The target is a bacterial DUF4375 domain-containing protein, possibly a single domain of it, and the binder is a nanobody.

Target sequence: MQLIEIEPYFWELYEDSENIYLNVCINMSAVSWAKTICLDKQTIQQYQTQGKGFIDDLAKRIESSQFRKDYERFYSFPDASAEQKEGMLLAFNEYRAKQNLSHLT

Starting nanobody: DVQLVESGGGLVQPGGSLRLSCAASGRTSDIVNMGWFRQAPGKEREFIGAIWKRIGIPYYALSEKGRFTISRDNSKNTLYLQMNSLRPEDTAVYYCAASRSYYVRQSLFAYWGQGTLVTVSS

Predicted structure:
Amino acid sequence: MQLIEIEPYFWELYEDSENIYLNVCINMSAVSWAKTICLDKQTIQQYQTQGKGFIDDLAKRIESSQFRKDYERFYSFPDASAEQKEGMLLAFNEYRAKQNLSHLT
Amino acid sequence: DVQLVESGGGLVQPGGSLRLSCAASGRTSDIVNMGWFRQAPGKEREFIGAIWKRIGIPYYALSEKGRFTISRDNSKNTLYLQMNSLRPEDTAVYYCAASRSYYVRQSLFAYWGQGTLVTVSS
Repeated sequence: MQLIEIEPYFWELYEDSENIYLNVCINMSAVSWAKTICLDKQTIQQYQTQGKGFIDDLAKRIESSQFRKDYERFYSFPDASAEQKEGMLLAFNEYRAKQNLSHLT
Repeated sequence: DVQLVESGGGLVQPGGSLRLSCAASGRTSDIVNMGWFRQAPGKEREFIGAIWKRIGIPYYALSEKGRFTISRDNSKNTLYLQMNSLRPEDTAVYYCAASRSYYVRQSLFAYWGQGTLVTVSS
């Protein structure tokens, strides 16, 4: 599992040998959780050409769909498994460790 | 550094097929994206397609008509371009390129091979 790109406090994009994953942070007042999904080929191709801004927009729509409870009406991206999420946590912790080392002042 | 060496170019008749190879060597661990470009005489370099090294998802230029297939063999650090139904307008120098970026923009491909000539002529 490797971290591809991150918008701090909002989303992260990950890859392994089989899938691409998007983790979206959902904040509702005193409660936070994540929606973690496997992207399809069409969405990956849009990211390859349009870059970070495409994921920004997708993550906003996914976040809104959680508040409206209508995600399944618009999206068929399956949830990531517990094992896949564990791999993402490891990759994120490696990223965080490198960021701490880069803050020398 | 990363070194890229193309091979498999040559003379082929219209309607024929050709498979190009690109061997990558050196510090390849940070390479995430590899691609094929071509340049016909007097024309700008044209993007053909790219593949993400780890997952193997190919992306093809919109002008690609389905005659070309990109694949890779990570155990050999090798990228392939299978070209079928070749036409005289496919005559060009074909370049392998590599990037540390997941994006398919040409300016983000930092490493280039020296090219292999493909000539399609009866």

The target's site combines strand residues, including Ile4, Glu5, Glu15 and Ile20, with a helical face carrying Ile44, Gln45, Tyr47 and Gln48. Numbering runs sequentially along each chain, without an antibody scheme. Every binding verdict here is computed from predicted structures, and nothing is measured. Edits are always made to the parent, the best nanobody so far.

Problem: Does the variant with tryptophan 52 to tyrosine and tyrosine 103 to histidine outperform the parent?

Solution: No, it is predicted to underperform. In the parent, Trp52 rests against the target's Ile20, Ile44, Tyr47 and Gln48, while Tyr103 hydrogen-bonds to target Glu5 and the Lys52 backbone. Smaller rings may reach these partners poorly, but the variant cannot be placed reliably.

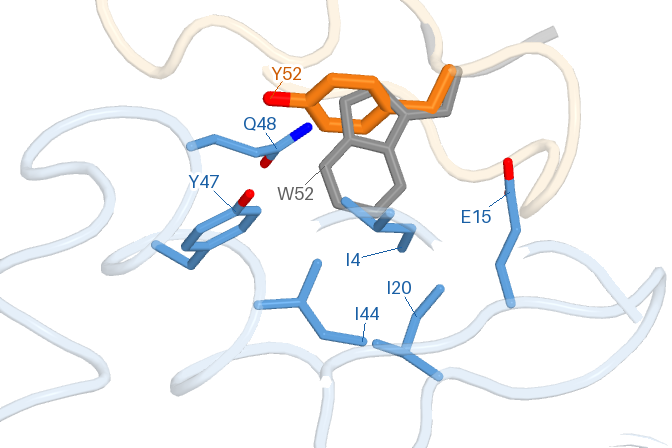
Tryptophan 52 to tyrosine is overlaid on the parent's pose near target Ile20 and Ile44, with the old side chain gray, the new orange and target residues blue. These views use one predicted model apiece and draw its polar contacts as dashes; a bond that most other predictions lack is treated as absent in the text.

Problem: With isoleucine 57 to methionine and tyrosine 103 to phenylalanine, does binding match, exceed or fall short of the parent's?

Solution: Predicted binding falls short. The parent's Ile57 only grazes target Ile44 and Gln48, and phenylalanine lacks the hydroxyl that Tyr103 can offer target Glu5. That loss is a plausible cause, though the new pose is uncertain.

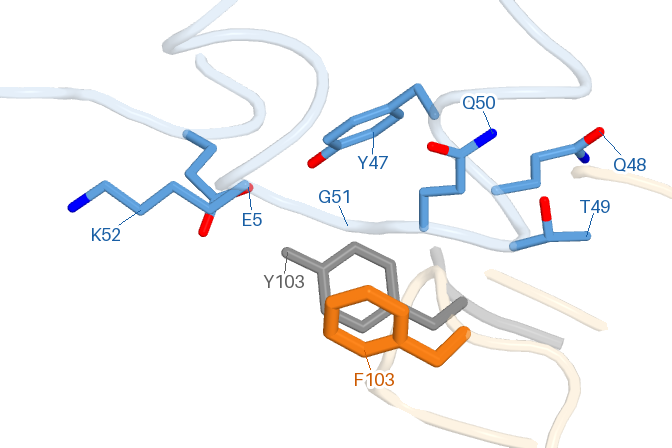
Tyrosine 103 to phenylalanine is overlaid on the parent's pose near target Glu5 and Lys52.

Problem: What is the effect of arginine 54 to isoleucine with valine 104 to phenylalanine?

Solution: Negative, by prediction. Isoleucine cannot reproduce Arg54's hydrogen bond to target Gln2, and phenylalanine may crowd target Gln48 and Thr49, where Val104 sits. Without a dependable pose, both explanations remain guesses.

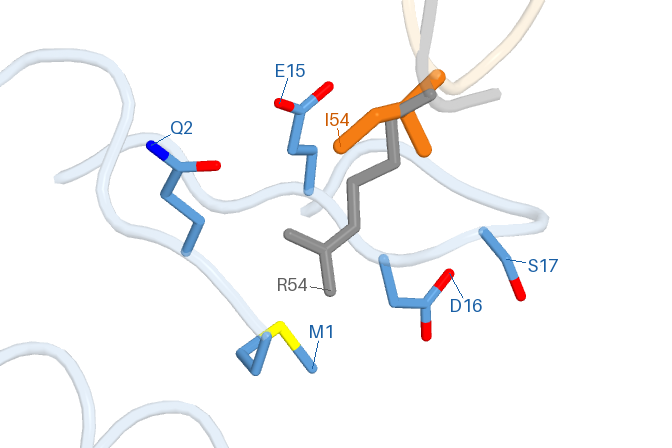
Arginine 54 to isoleucine appears beside target Gln2 and Glu15.

Problem: Does isoleucine 55 to leucine with tyrosine 103 to phenylalanine outperform the parent?

Solution: No, it is expected to underperform. The parent's Ile55 lies against target Glu18, Asn19 and Ile20, where leucine's different branching might fit less well. The hydroxyl at binder position 103 is also missing again, but no trustworthy pose shows what changes.

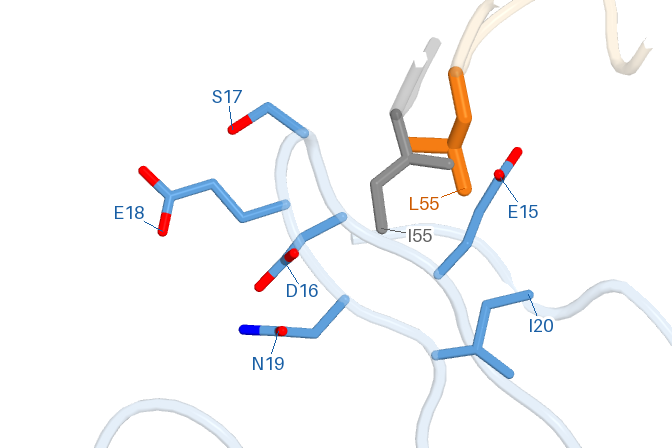
Isoleucine 55 to leucine appears near target Glu18, Asn19 and Ile20.

Problem: Determine whether tyrosine 59 to phenylalanine with tyrosine 102 to phenylalanine retains, exceeds or falls short of the parent's binding.

Solution: It is predicted to fall short. The parent's Tyr59 touches target Gln45 and Thr49, while Tyr102 touches target Ile4 and hydrogen-bonds to Glu15. Both rings survive, which suggests that at least one hydroxyl matters, although the variant's placement is unresolved.

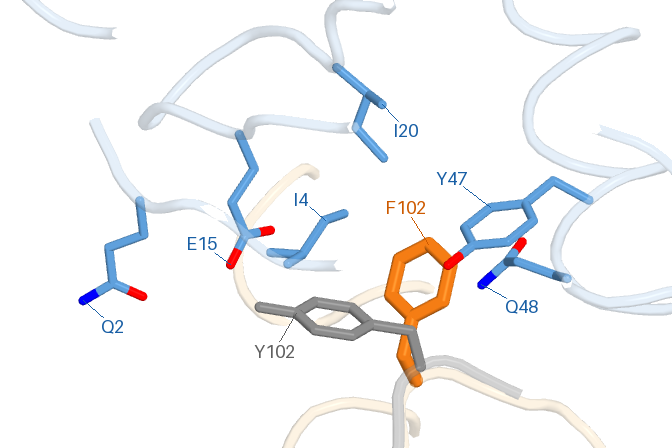
Tyrosine 102 to phenylalanine appears near target Ile4 and Glu15.

Problem: What is the effect of proline 58 to alanine on binding?

Solution: The predicted effect is positive, and this variant becomes the parent. Pro58 only brushes target Gln45, whereas Ala58 hydrogen-bonds to it through the backbone. Replacing proline frees a backbone NH and relaxes the chain, which may permit this bond. Elsewhere, binder Asn33 gains a hydrogen bond to target Gln48, and Trp52 gains one to target Glu15.

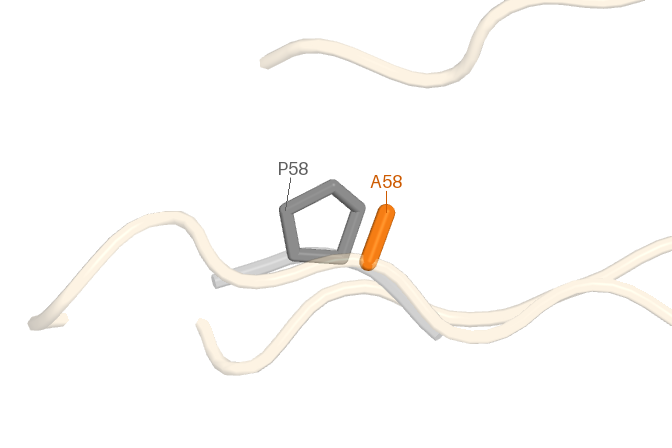
Proline 58 to alanine is shown with no target residue near enough to draw.

Problem: Does the tyrosine 102 to isoleucine variant outperform the parent?

Solution: No, it underperforms in the prediction. Ile102 keeps the backbone hydrogen bond to target Gln48 and leans on Tyr47, but gives up target Ile4 and the bond to Glu15. A short hydrocarbon apparently cannot replace a long ring with a polar tip.

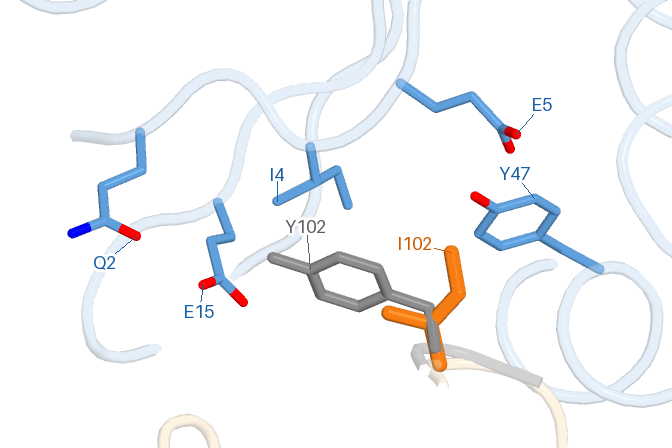
Tyrosine 102 to isoleucine appears among target Ile4, Glu15 and Tyr47.

Problem: With alanine 58 to threonine and valine 104 to leucine, does binding match, exceed or fall short of the parent's?

Solution: Predicted binding exceeds it, and both edits carry forward. Thr58 keeps the backbone bond to target Gln45. Leu104, like valine, lies against target Gln48 and pairs with it backbone to backbone. These unchanged contacts do not explain the gain, and neither edit can claim it alone.

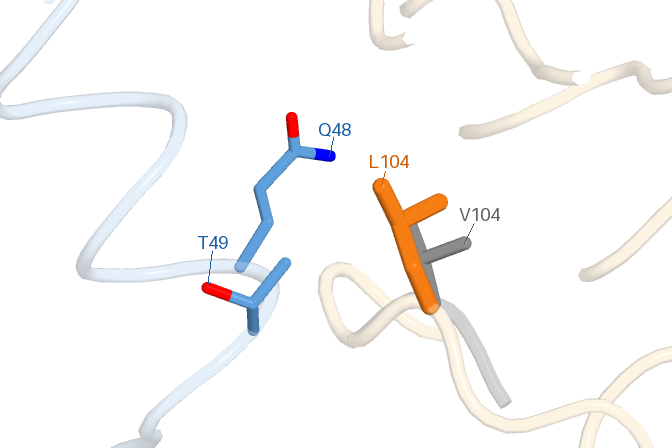
Valine 104 to leucine appears beside target Gln48 and Thr49.

Problem: What is the effect of isoleucine 57 to tryptophan with serine 99 to threonine?

Solution: Positive, as modelled, so this variant is the new parent. Ile57 touches target Lys41 and Ile44, and the broader Trp57 also covers target Ile20 and Asp40. Binder Thr58 adds a backbone bond to target Lys41. Binder position 99 makes no lasting contact either way, so wider packing is the likelier explanation, though the edits are not separated here.

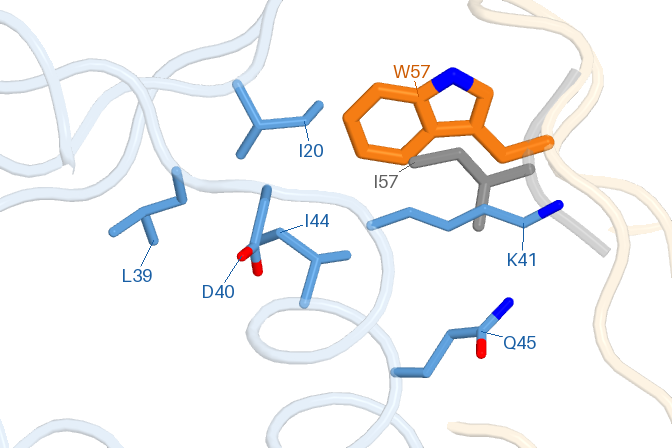
Isoleucine 57 to tryptophan appears near target Ile20, Asp40, Lys41 and Ile44.

Problem: Does tyrosine 102 to valine with tyrosine 103 to lysine outperform the parent?

Solution: No, it is predicted to underperform by far. The two tyrosines supply hydrogen bonds to target Gln2, Glu5, Glu15 and Gln48, and these disappear. Val102 rests on target Tyr47, while Lys103 merely skims the surface, without pairing with target Glu5 despite their opposite charges.

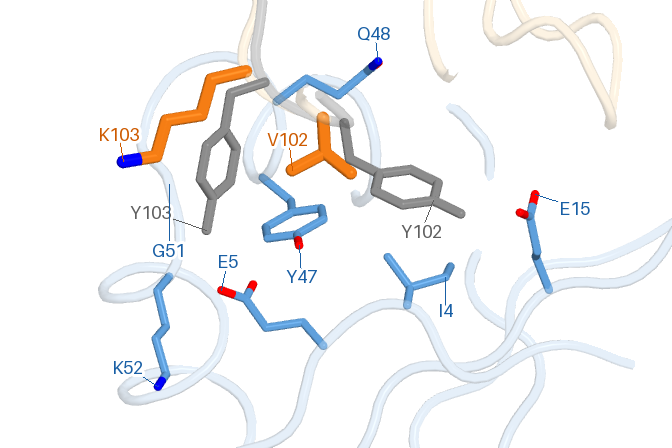
Tyrosine 102 to valine and tyrosine 103 to lysine appear near target Glu5, Glu15 and Tyr47.

Problem: Determine whether tryptophan 57 to phenylalanine with tyrosine 103 to arginine retains, exceeds or falls short of the parent's binding.

Solution: It falls far short in the prediction. The smaller Phe57 loses target Ile20 and Asp40. Arg103 bonds to the target's Gln48 backbone but leaves Glu5 and Tyr47. A new salt bridge between binder Arg54 and target Glu15 apparently cannot compensate.

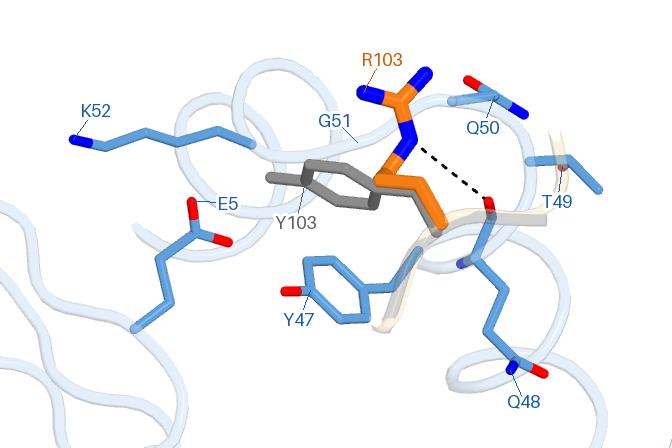
Tyrosine 103 to arginine appears near target Glu5, Tyr47 and Gln48.

Problem: What is the effect of arginine 54 to lysine with tyrosine 102 to valine?

Solution: The computed effect is negative. Lys54 gains a hydrogen bond to target Gln2 and a salt bridge to Glu15, but Val102 loses tyrosine's bonds to those same residues and its packing against target Ile4. That loss probably dominates, given the earlier result with Ile102.

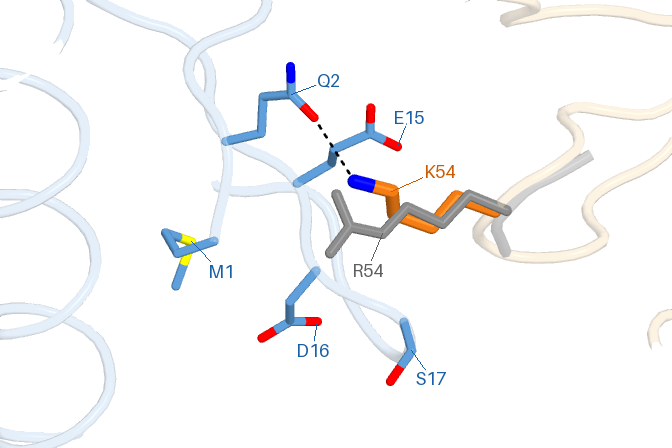
Arginine 54 to lysine appears beside target Gln2, Glu15 and Asp16.

Problem: Does the tyrosine 103 to glutamate variant outperform the parent?

Solution: No, it is expected to underperform. Glu103 still touches target Gly51 but loses Tyr47, Gln48 and the bond to Glu5. Removing the ring likely costs packing, and the target's acidic Glu5 may repel the new charge.

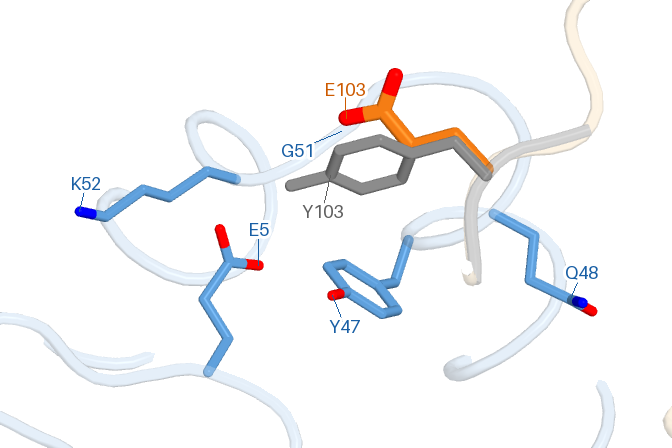
Tyrosine 103 to glutamate appears near target Glu5 and Gly51.

Problem: With tyrosine 103 to valine and leucine 104 to isoleucine, does binding match, exceed or fall short of the parent's?

Solution: Predicted binding falls far short. Val103 hardly reaches the target and loses the bond to Glu5, while binder Tyr102 loses its backbone bond to target Gln48. Ile104 preserves leucine's contacts, which points toward valine, although adjacent beta-branched residues could also strain the loop.

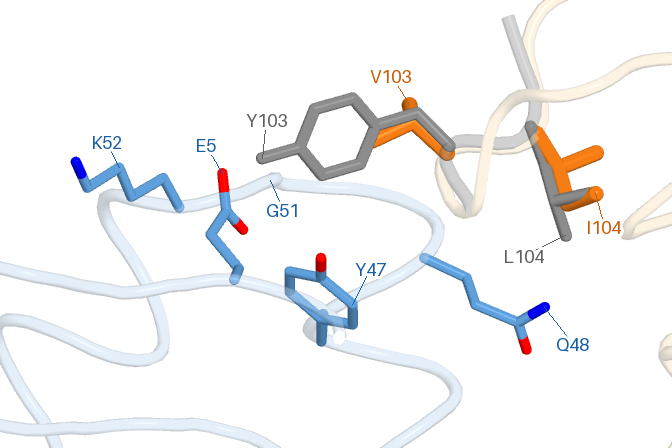
Tyrosine 103 to valine and leucine 104 to isoleucine appear near target Tyr47, Gln48 and Gly51.

Problem: What is the effect of tryptophan 57 to isoleucine with leucine 104 to isoleucine?

Solution: Negative, by prediction. Ile57 keeps only target Ile44, and binder Thr58 loses its bond to target Lys41. Ile104 again preserves leucine's contacts, so the missing broad ring is the likelier cause.

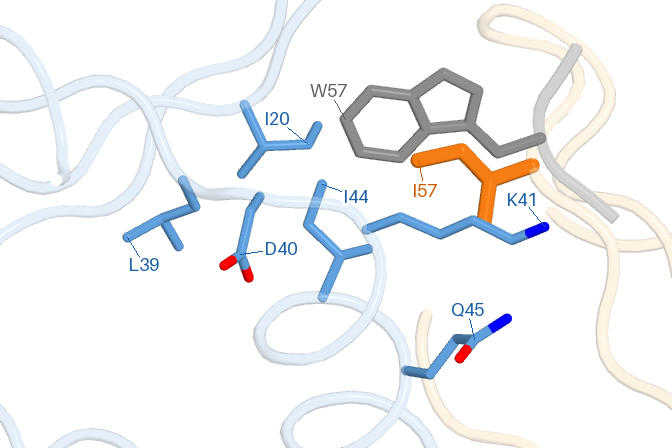
Tryptophan 57 to isoleucine appears near target Ile20, Lys41 and Ile44.

Problem: Does tyrosine 102 to aspartate with tyrosine 103 to phenylalanine outperform the parent?

Solution: No, its predicted binding is much weaker. Asp102 only grazes target Ile4 and Glu5, and Phe103 touches target Glu5 without a hydrogen bond. Both tyrosines' bonds are gone, and aspartate is probably unwelcome near the target's glutamates.

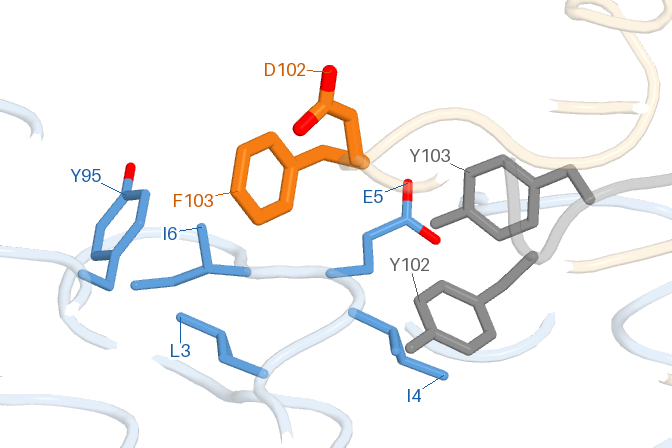
Tyrosine 102 to aspartate and tyrosine 103 to phenylalanine appear near target Ile4 and Glu5, with the parent overlaid on the variant's pose.

The best design overall carries Trp57, Thr58, Thr99 and Leu104, and is predicted to bind far better than the start, with a confidently modelled interface.

Final nanobody: DVQLVESGGGLVQPGGSLRLSCAASGRTSDIVNMGWFRQAPGKEREFIGAIWKRIGWTYYALSEKGRFTISRDNSKNTLYLQMNSLRPEDTAVYYCAATRSYYLRQSLFAYWGQGTLVTVSS

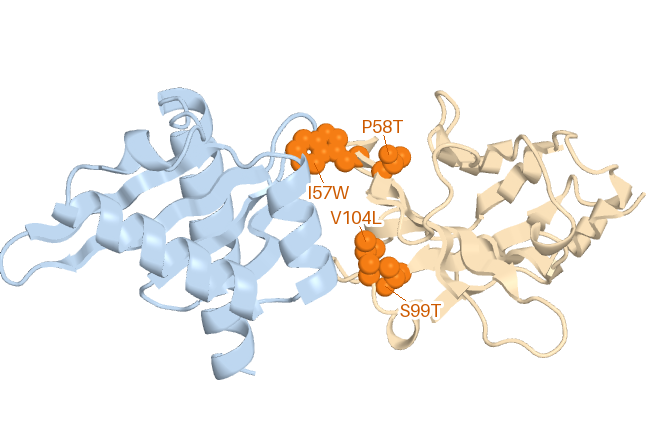
The final complex shows the target in pale blue and the binder in pale orange, with side chains that differ from the start as orange spheres.

What, then, does this target want? In the binder's CDR3, the predictions favor tyrosine at both 102 and 103, with rings against target Ile4 and Tyr47 and hydroxyls available to Glu15 and Glu5. Binder Leu104 holds target Gln48 through its backbone.

In CDR2, they favor broad rings, with Trp52 and Trp57 covering the target's hydrophobic Ile20 and Ile44, and a residue at 58 whose backbone can bond to target Gln45. Binder Arg54, Ile55 and Tyr59 complete the surface, though none is tested alone. The predictions argue against proline at 58, a smaller side chain at 57, and aliphatic or charged replacements for Tyr102 and Tyr103.